Student: The target is a thiol:disulfide interchange protein from Planctomycetota. Its sequence is: MLRFAALMIFAFLDGSSSTAPAVTSSKEQPLPYEVAYKKAQDEKKPLVVLVGADWCAACKSMKSNTIVPMSQSGQLKEVIYTQVDKDAQPELASQVMQGNTLPQIVVFCQDDKGWKRFSLTGMQTERRVKELIGKAIEILPKRR

The starting minibinder, 89 residues long, is: QSLYERIEQLLLDMGGVIKYPDEEVRATAELKGDVFVVIVDGKVSVFKEKDDEEDEEESGFFLVKEFKIDENNPNLVEEIKEEIEKLQQ

This is the structural model for those sequences.
């Protein structure tokens, strides 16, 4: 039989100046694709994939002007979002993409018959991405 | 006034709605005639919306031209203006 001596307490070290780090804006990193895929499968949510590259001005603009505002306004709460870099993961990107034009936003979702794919090519507005997500949500199995 | 500020002023003078999204994407501008401009990585990238009513997946903003932001190009601001005006025709 194992017995725990529940002696807790690390007192915070006295003498810390308690100076908070300087406020820095930092972006949260999206989940890696493999983690996002499993999470979307387990939670039965659409998987939203932005395929881009570091040299792609449209891709950077779409992250900053479309994706970030949608995340901040709660418009991505019903999906699992991830990004794929075409140069870092070329084989994965080629499996997600249709054609070679960047950026692409691709939505995978499961209906009663399996995985379905929806996509938009080129730089997109919040309205267009919201409509794409809405289409994917509409085909999810309804809960009773 | 820096070259960046002169370019941004051009976009404002052309009626652009300018945003300054973050440290990496210096500026974006939405202009009339379905023209969009991105300033990032020391470049000005000019986009035009392609609206394909029969194939929505092929609709979006697509790159038309890129300009390197180069202090040694005295014609840069006018070149950007001319390209935008061409696309707004």
């Amino acid at each position: 039989m194992l017995r725990f001596a529940a002696l807790m307490i690390f007192a915070f070290l006295d003498g810390s100046s308690s100076t908070a780090p300087a406020v820095t804006s930092s972006k949260e990193q999206p989940l890696p694709y493999e983690v996002a895929y499993k999470k979307a499968q387990d939670e039965k949510k659409p998987l939203v994939v932005l395929v881009g590259a570091d040299w792609c001005a449209a891709c950077k603009s779409m992250k900053s002007n479309t994706i970030v505002p949608m995340s901040q306004s709660g418009q991505l709460k019903e999906v699992i979002y991830t990004q794929v870099d075409k140069d870092a993961q070329p084989e994965l990107a080629s499996q997600v993409m249709q054609g070679n034009t960047l950026p692409q936003i691709v939505v995978f979702c499961q209906d009663d018959k399996g995985w379905k794919r929806f996509s938009l090519t080129g730089m997109q507005t919040e309205r267009r991405v919201k409509e794409l997500i809405g289409k994917a949500i509409e085909i999810l199995p309804k809960r009773r | 006034q820096s070259l960046y500020e002169r370019i941004e002023q051009l976009l404002l003078d052309m009626g652009g709605v300018i945003k300054y999204p973050d440290e990496e994407v210096r500026a974006t501008a939405e202009l009339k005639g379905d023209v969009f401009v991105v300033i990032v990585d020391g470049k000005v990238s000019v986009f035009k919306e392609k609206d394909d009513e029969e194939d929505e997946e092929e609709s979006g903003f697509f790159l038309v031209k890129e300009f390197k932001i180069d202090e040694n190009n005295p014609n840069l601001v006018e070149e950007i203006k001319e390209e935008i005006e061409k696309l707004q025709q």

Where does it sit on the target?

Tutor: It covers a helical stretch containing target A57, A58, K60, S61, S64 and N65, and a strand and loop running from S119 to Q124, with T101 and R128 nearby. All the structures and binding effects here are computed, and would need experiments to confirm them. Each mutant is compared with the parent, meaning the best design so far.

Student: What happens with the binder swap E58N?

Tutor: E58, in a loop, only grazes target T121. The mutant is predicted to bind better and becomes the parent. N58 also just grazes T121, and binder E57 loses a hydrogen bond to target S119, so the contacts don't explain the gain.

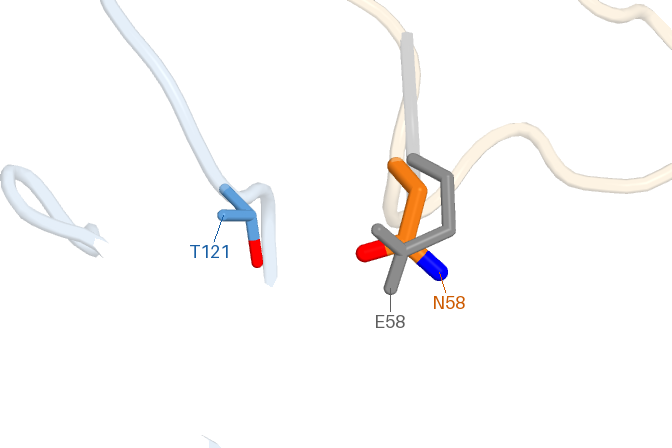
Binder swap E58N beside target T121, with the old side chain gray, the new one orange and target residues blue. Throughout, dashed lines are the polar contacts of just the one model drawn; the text goes by what most predictions agree on, which may be fewer bonds.

Student: What about E24Q with F62V?

Tutor: Loop residue E24 lies against target K60 and forms a salt bridge with it. F62, in strand 5, rests on target T101, T121 and G122. The modelled interface deteriorates sharply, so the parent stays. Q24 touches K60 without the bridge, and V62 has no steady contact. Lost charge and shorter reach could both contribute.

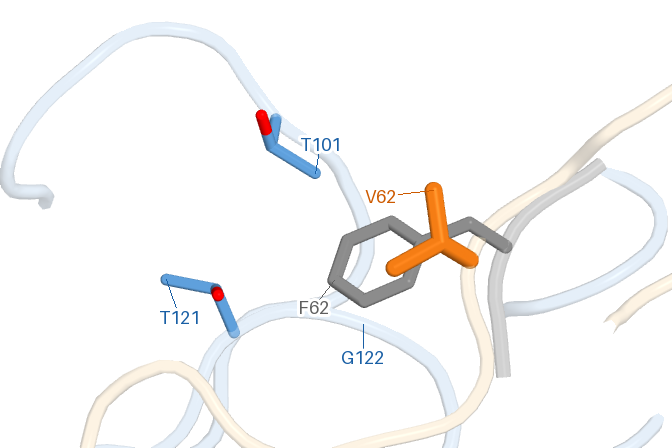
Binder swap F62V with target T101, T121 and G122.

Student: And K19F together with V77L?

Tutor: K19, in strand 1, brushes target N65, while V77, in helix 2, has no steady target contact. The modelled interface improves, and both swaps carry forward. F19 settles against L2, A5 and A6 at the target's N-terminus. Binder V17 and E30 also reach L2, and binder P21 reaches target N65. L77 still has no partner. New hydrophobic packing is a plausible reason, though neither swap appears alone.

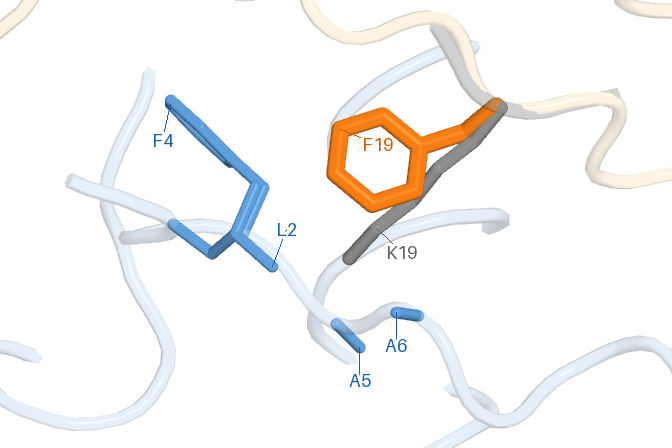
Binder swap K19F near target L2, F4, A5 and A6, with the old binder laid onto the new pose.

Student: S59, in strand 5, has backbone hydrogen bonds to target Q124 and R128. What does S59V do?

Tutor: This mutant is predicted to bind worse and is dropped. V59 keeps those bonds and adds packing against R128, but binder V17 and F19 lose target L2, and F19 also loses A6. Those distant losses may outweigh the local gain.

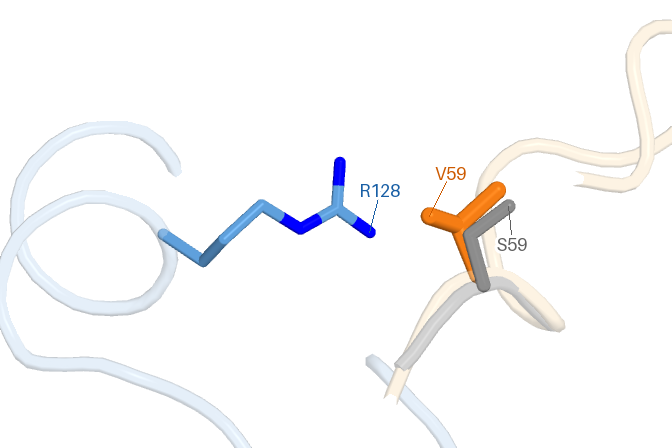
Binder swap S59V beside target R128.

Student: Suppose P21A, E24S, E57M and F61Y come together?

Tutor: In the parent's loops, P21 lies against target S64 and N65, E24 pairs with target K60, and E57 has a salt bridge to target R117 plus hydrogen bonds to S119 and T121. F61, in strand 5, touches target R3, F4 and M123, bonding backbone to backbone with M123. Predicted binding is far worse, and the parent stands. The mutant can't be placed reliably, so the damage can't be traced, though both salt-bridging side chains are gone.

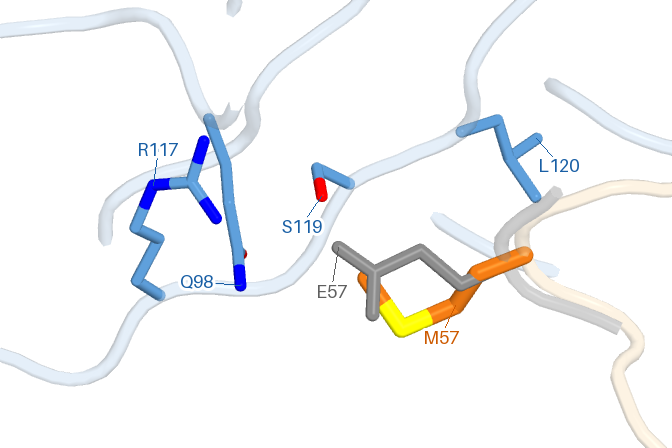
Binder swap E57M among target Q98, R117, S119 and L120.

Student: How about V17E and F61P?

Tutor: V17, in strand 1, touches target L2, and F61 holds target M123 through both ring and backbone. The modelled interface deteriorates greatly, so neither swap is kept. No dependable arrangement emerges. Proline lacks an amide hydrogen and tends to disrupt strand pairing, while glutamate puts a charge beside a leucine. Either could be responsible.

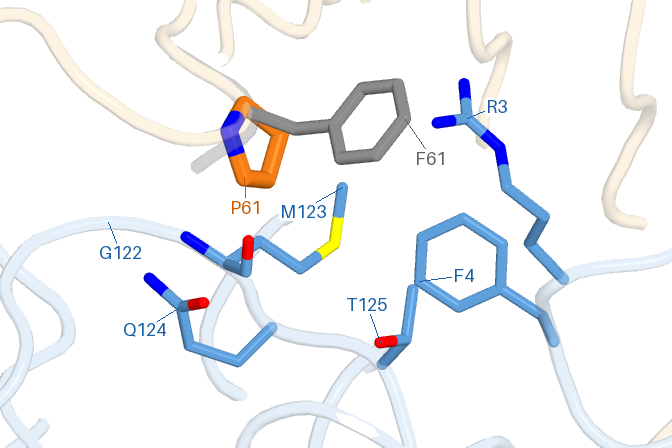
Binder swap F61P, laid onto the parent's pose, near target R3, F4 and G122 to T125.

Student: What of D34Y, D41E, F61E and E66L?

Tutor: Loop residues D34 and D41 form salt bridges with target R3 and K60 respectively. F61 covers target R3, F4 and M123, and E66, also in strand 5, skims target A57. The mutant is predicted to bind much worse and is discarded. Its position is uncertain. A carboxylate probably suits the greasy M123 poorly, but the other swaps may share the blame.

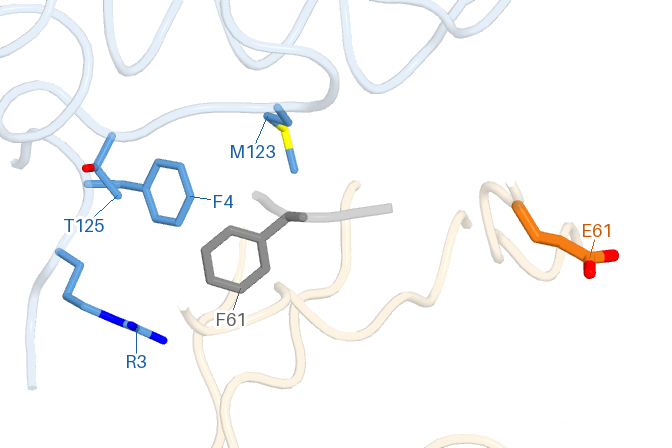
Binder swap F61E, laid onto the parent's pose, with target R3, F4, M123 and T125.

Student: And E24D, E30A, F36N and F62L?

Tutor: E24 pairs with target K60, and F62 sits on target T101, T121 and G122. E30, in strand 2, touches target L2 and F4 and bonds to the backbone of R3 and F4. F36, in strand 3, meets target F4 and M123. Here the modelled interface deteriorates severely, leaving the parent in place. No trustworthy contacts can be read. Every swap shrinks a contacting side chain, which may remove too much support.

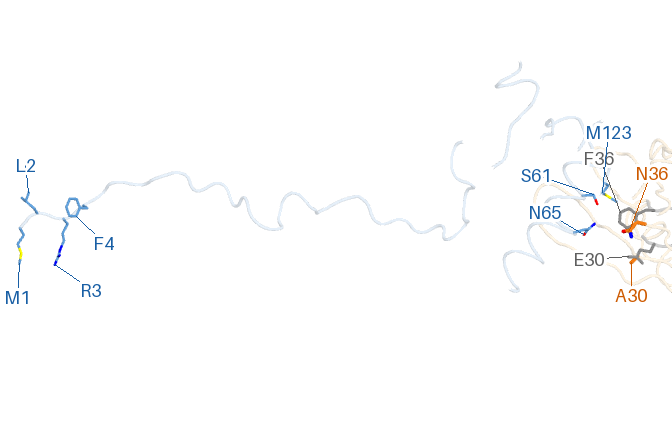
Binder swaps E30A and F36N with target M1 to F4, S61, N65 and M123.

Student: What does E24K do alone, given E24's salt bridge to target K60?

Tutor: It is predicted to bind worse and isn't kept. K24 makes no steady contact with the target. Lysine would be expected to repel K60, so this single swap suggests that the acidic side chain is useful.

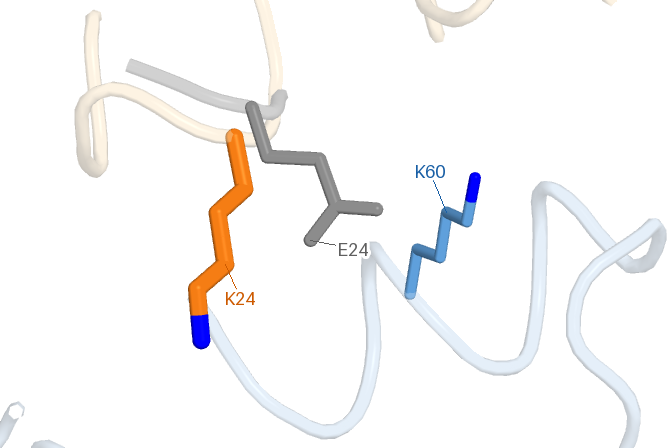
Binder swap E24K beside target K60.

Student: What happens with F47L, D51E, S59V and F61Y?

Tutor: In strand 4, F47 lies against target A58 and M123, while D51 has no steady partner. S59 has its backbone bonds to target Q124 and R128, and F61 touches target R3, F4 and M123. The modelled interface improves, making this the parent.

The binder shifts. L47 and V59 preserve their positions' contacts, E51 stays unengaged, and Y61 keeps the M123 packing and backbone bond but leaves R3 and F4. Binder T28 gains packing with target N65, binder V38 with target A57, and binder D52 hydrogen-bonds to target T121. Binder V17 and F19 release target L2, and F19 releases A6. The new seating may explain the gain and why S59V is tolerated here, but no single swap can take the credit.

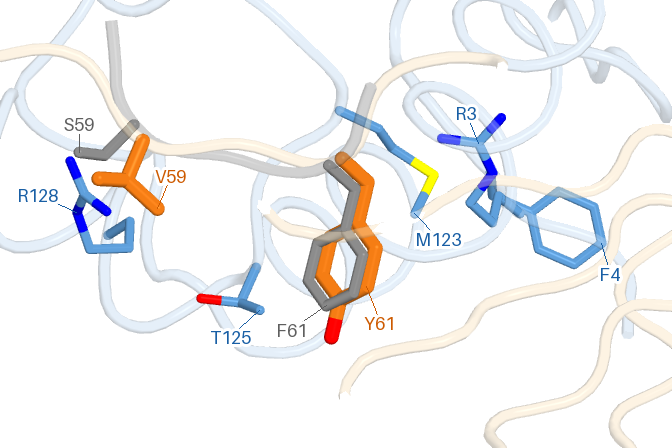
Binder swaps F61Y and S59V with target R3, F4, M123, T125 and R128.

Student: How do E24S and V40K fare?

Tutor: E24 still bridges to target K60, although it is near the like-charged target D54. V40, in strand 3, rests on target A57. The mutant is predicted to bind far worse, so the parent remains. It has no reliable placement. Serine can't form the bridge, and a long, charged lysine probably fits poorly against A57, close to K60.

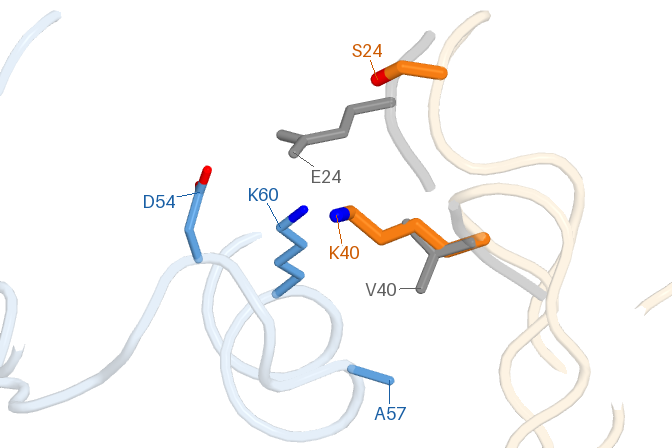
Binder swaps V40K and E24S, laid onto the parent's pose, near target D54, A57 and K60.

Student: Consider E24Q, G60D, Y61F and F62W.

Tutor: E24 pairs with target K60. Along strand 5, G60 skims target T121, M123 and Q124, Y61 holds M123, and F62 covers target T101, T121 and G122. The modelled interface deteriorates steeply, and the set is dropped. The contacts are too uncertain to interpret, but larger side chains at binder positions 60 and 62 might crowd the paired backbones.

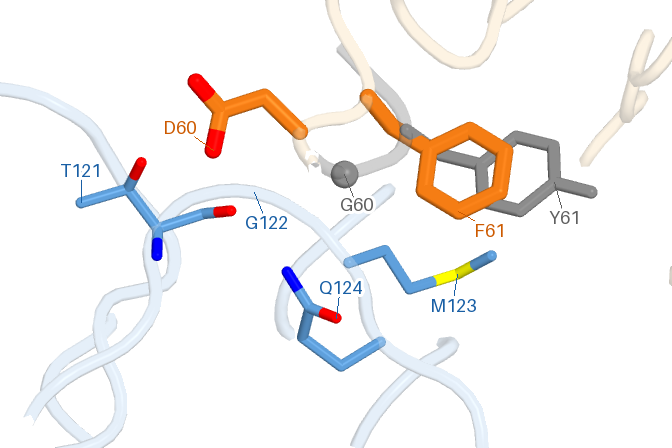
Binder swaps Y61F and G60D, laid onto the parent's pose, with target T121 to Q124.

Student: P21 touches target S64 and N65, and V59 has backbone bonds to target Q124 and R128. What about P21L with V59A?

Tutor: Predicted binding is much worse, and neither carries forward. L21 retains only N65, A59 bonds only to Q124, and binder D52 loses its bond to target T121. Proline may help shape its loop, and alanine may support the strand less well than valine, but the effects can't be separated.

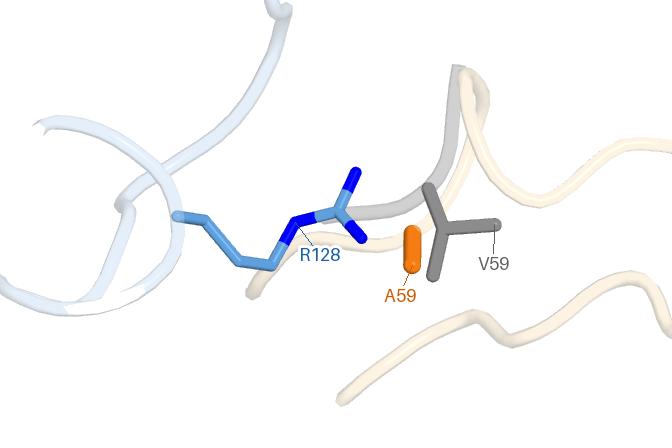
Binder swap V59A beside target R128.

Student: And V59Q alone, starting from those same backbone bonds?

Tutor: The modelled interface deteriorates, so valine stays. Q59 keeps the backbone bond to target R128 and adds a hydrogen bond and packing there. Binder E56 and E57 gain backbone bonds to target R128 and T121 respectively. However, the bond to target Q124 disappears, as does binder D52's bond to T121. Those may matter more than the additions.

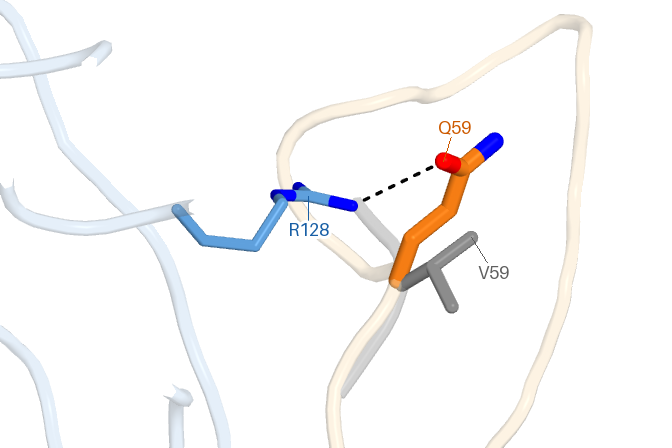
Binder swap V59Q beside target R128.

Student: What does E54N do?

Tutor: E54, in a loop, only brushes target G99, N100 and T101. Predicted binding is essentially unchanged, and the parent is retained. N54 has no steady contact, while binder N58 gains hydrogen bonds to target T121. Position 54 seems peripheral.

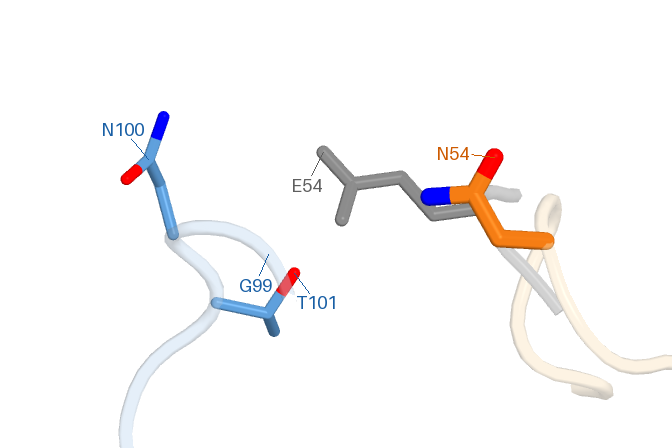
Binder swap E54N near target G99, N100 and T101.

Student: How about V40S, S45E, Y61F and E66Y?

Tutor: V40 rests on target A57, which S45, in strand 4, and E66 only graze. Y61 holds target M123. This mutant is predicted to bind far worse and is set aside. F61 keeps the M123 contacts, and E45 touches A57 and bonds to target A58's backbone. But S40 hardly reaches the target, Y66 has no steady contact, binder E24 loses target K60, and binder V25 loses target S64. A loosened hold on the helical stretch is the likely cause.

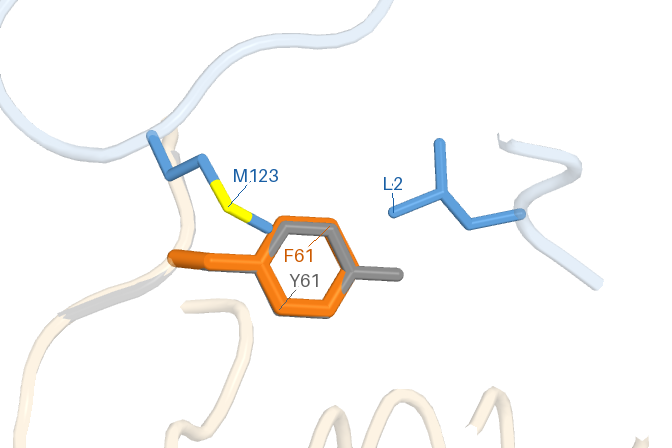
Binder swap Y61F with target L2 and M123, the old binder laid onto the new pose.

Student: What follows from V25A, D41E, D52Y and Y61W?

Tutor: In the loops, V25 touches target K60 and S64, D41 bridges to K60, and D52 bonds to target T121. Y61 lies on target M123. The modelled interface deteriorates, and the parent stays. A25 keeps only K60, E41 loses the bridge, and Y52 trades its hydrogen bond for packing. W61 keeps M123 and adds target R3 and T125. Elsewhere, binder K43 and N58 gain bonds to the target's backbone, but binder T28 loses packing with target N65, and binder V59 its bond to target R128. The lost polar pairings may outweigh the extra surface.

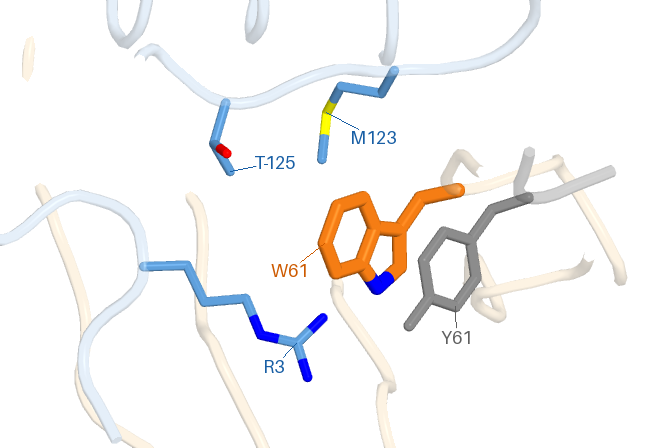
Binder swap Y61W with target R3, M123 and T125.

Student: G60 only skims target T121, M123 and Q124. What about G60H?

Tutor: It is predicted to bind far worse and is dropped. No convincing placement remains. Glycine probably lets the strand approach the target closely, leaving no room for a histidine ring.

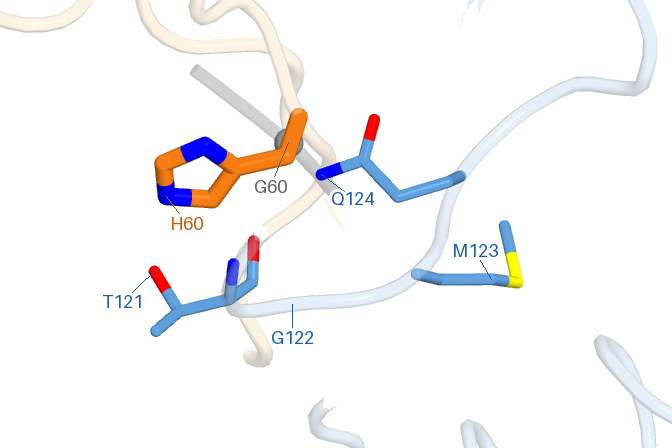
Binder swap G60H with target T121 to Q124.

Student: Which design comes out best overall?

Tutor: The one carrying K19F, F47L, D51E, E58N, S59V, F61Y and V77L. It is predicted to bind far better than the start, with a confidently modelled interface. Its sequence is: QSLYERIEQLLLDMGGVIFYPDEEVRATAELKGDVFVVIVDGKVSVLKEKEDEEDEENVGYFLVKEFKIDENNPNLLEEIKEEIEKLQQ

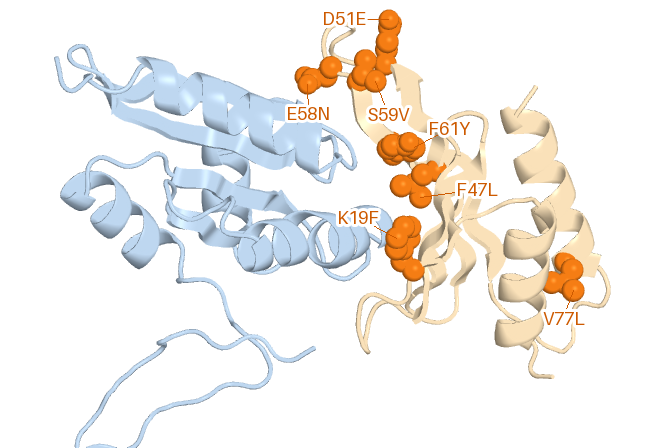
The final complex, with the target pale blue, the binder pale orange and side chains that differ from the start as orange spheres.

Student: So what does this target want from a binder?

Tutor: The predictions favor a strand lying close along target T121 to Q124. That means backbone bonds from binder position 59, glycine at 60, an aromatic ring at 61 against target M123, and phenylalanine at 62. Hydrophobic binder F36 and L47 also meet M123, and binder D52 supplies a hydrogen bond to T121.

At the helical stretch, they favor acidic binder E24 and D41 around target K60, compact hydrophobic binder V38 and V40 against target A57, and binder P21, D22, V25 and T28 providing packing and hydrogen bonds along target S64 and N65. Packing against the target's N-terminus is absent from the best design, so it appears dispensable.

The predictions argue most directly against a positive charge at binder position 24 and bulk at 60. Combined swaps also caution against proline or glutamate at 61, polar side chains at 40, and replacing F62. Extra contacts are a poor trade when they cost the K60 salt bridges or the strand's backbone bonds.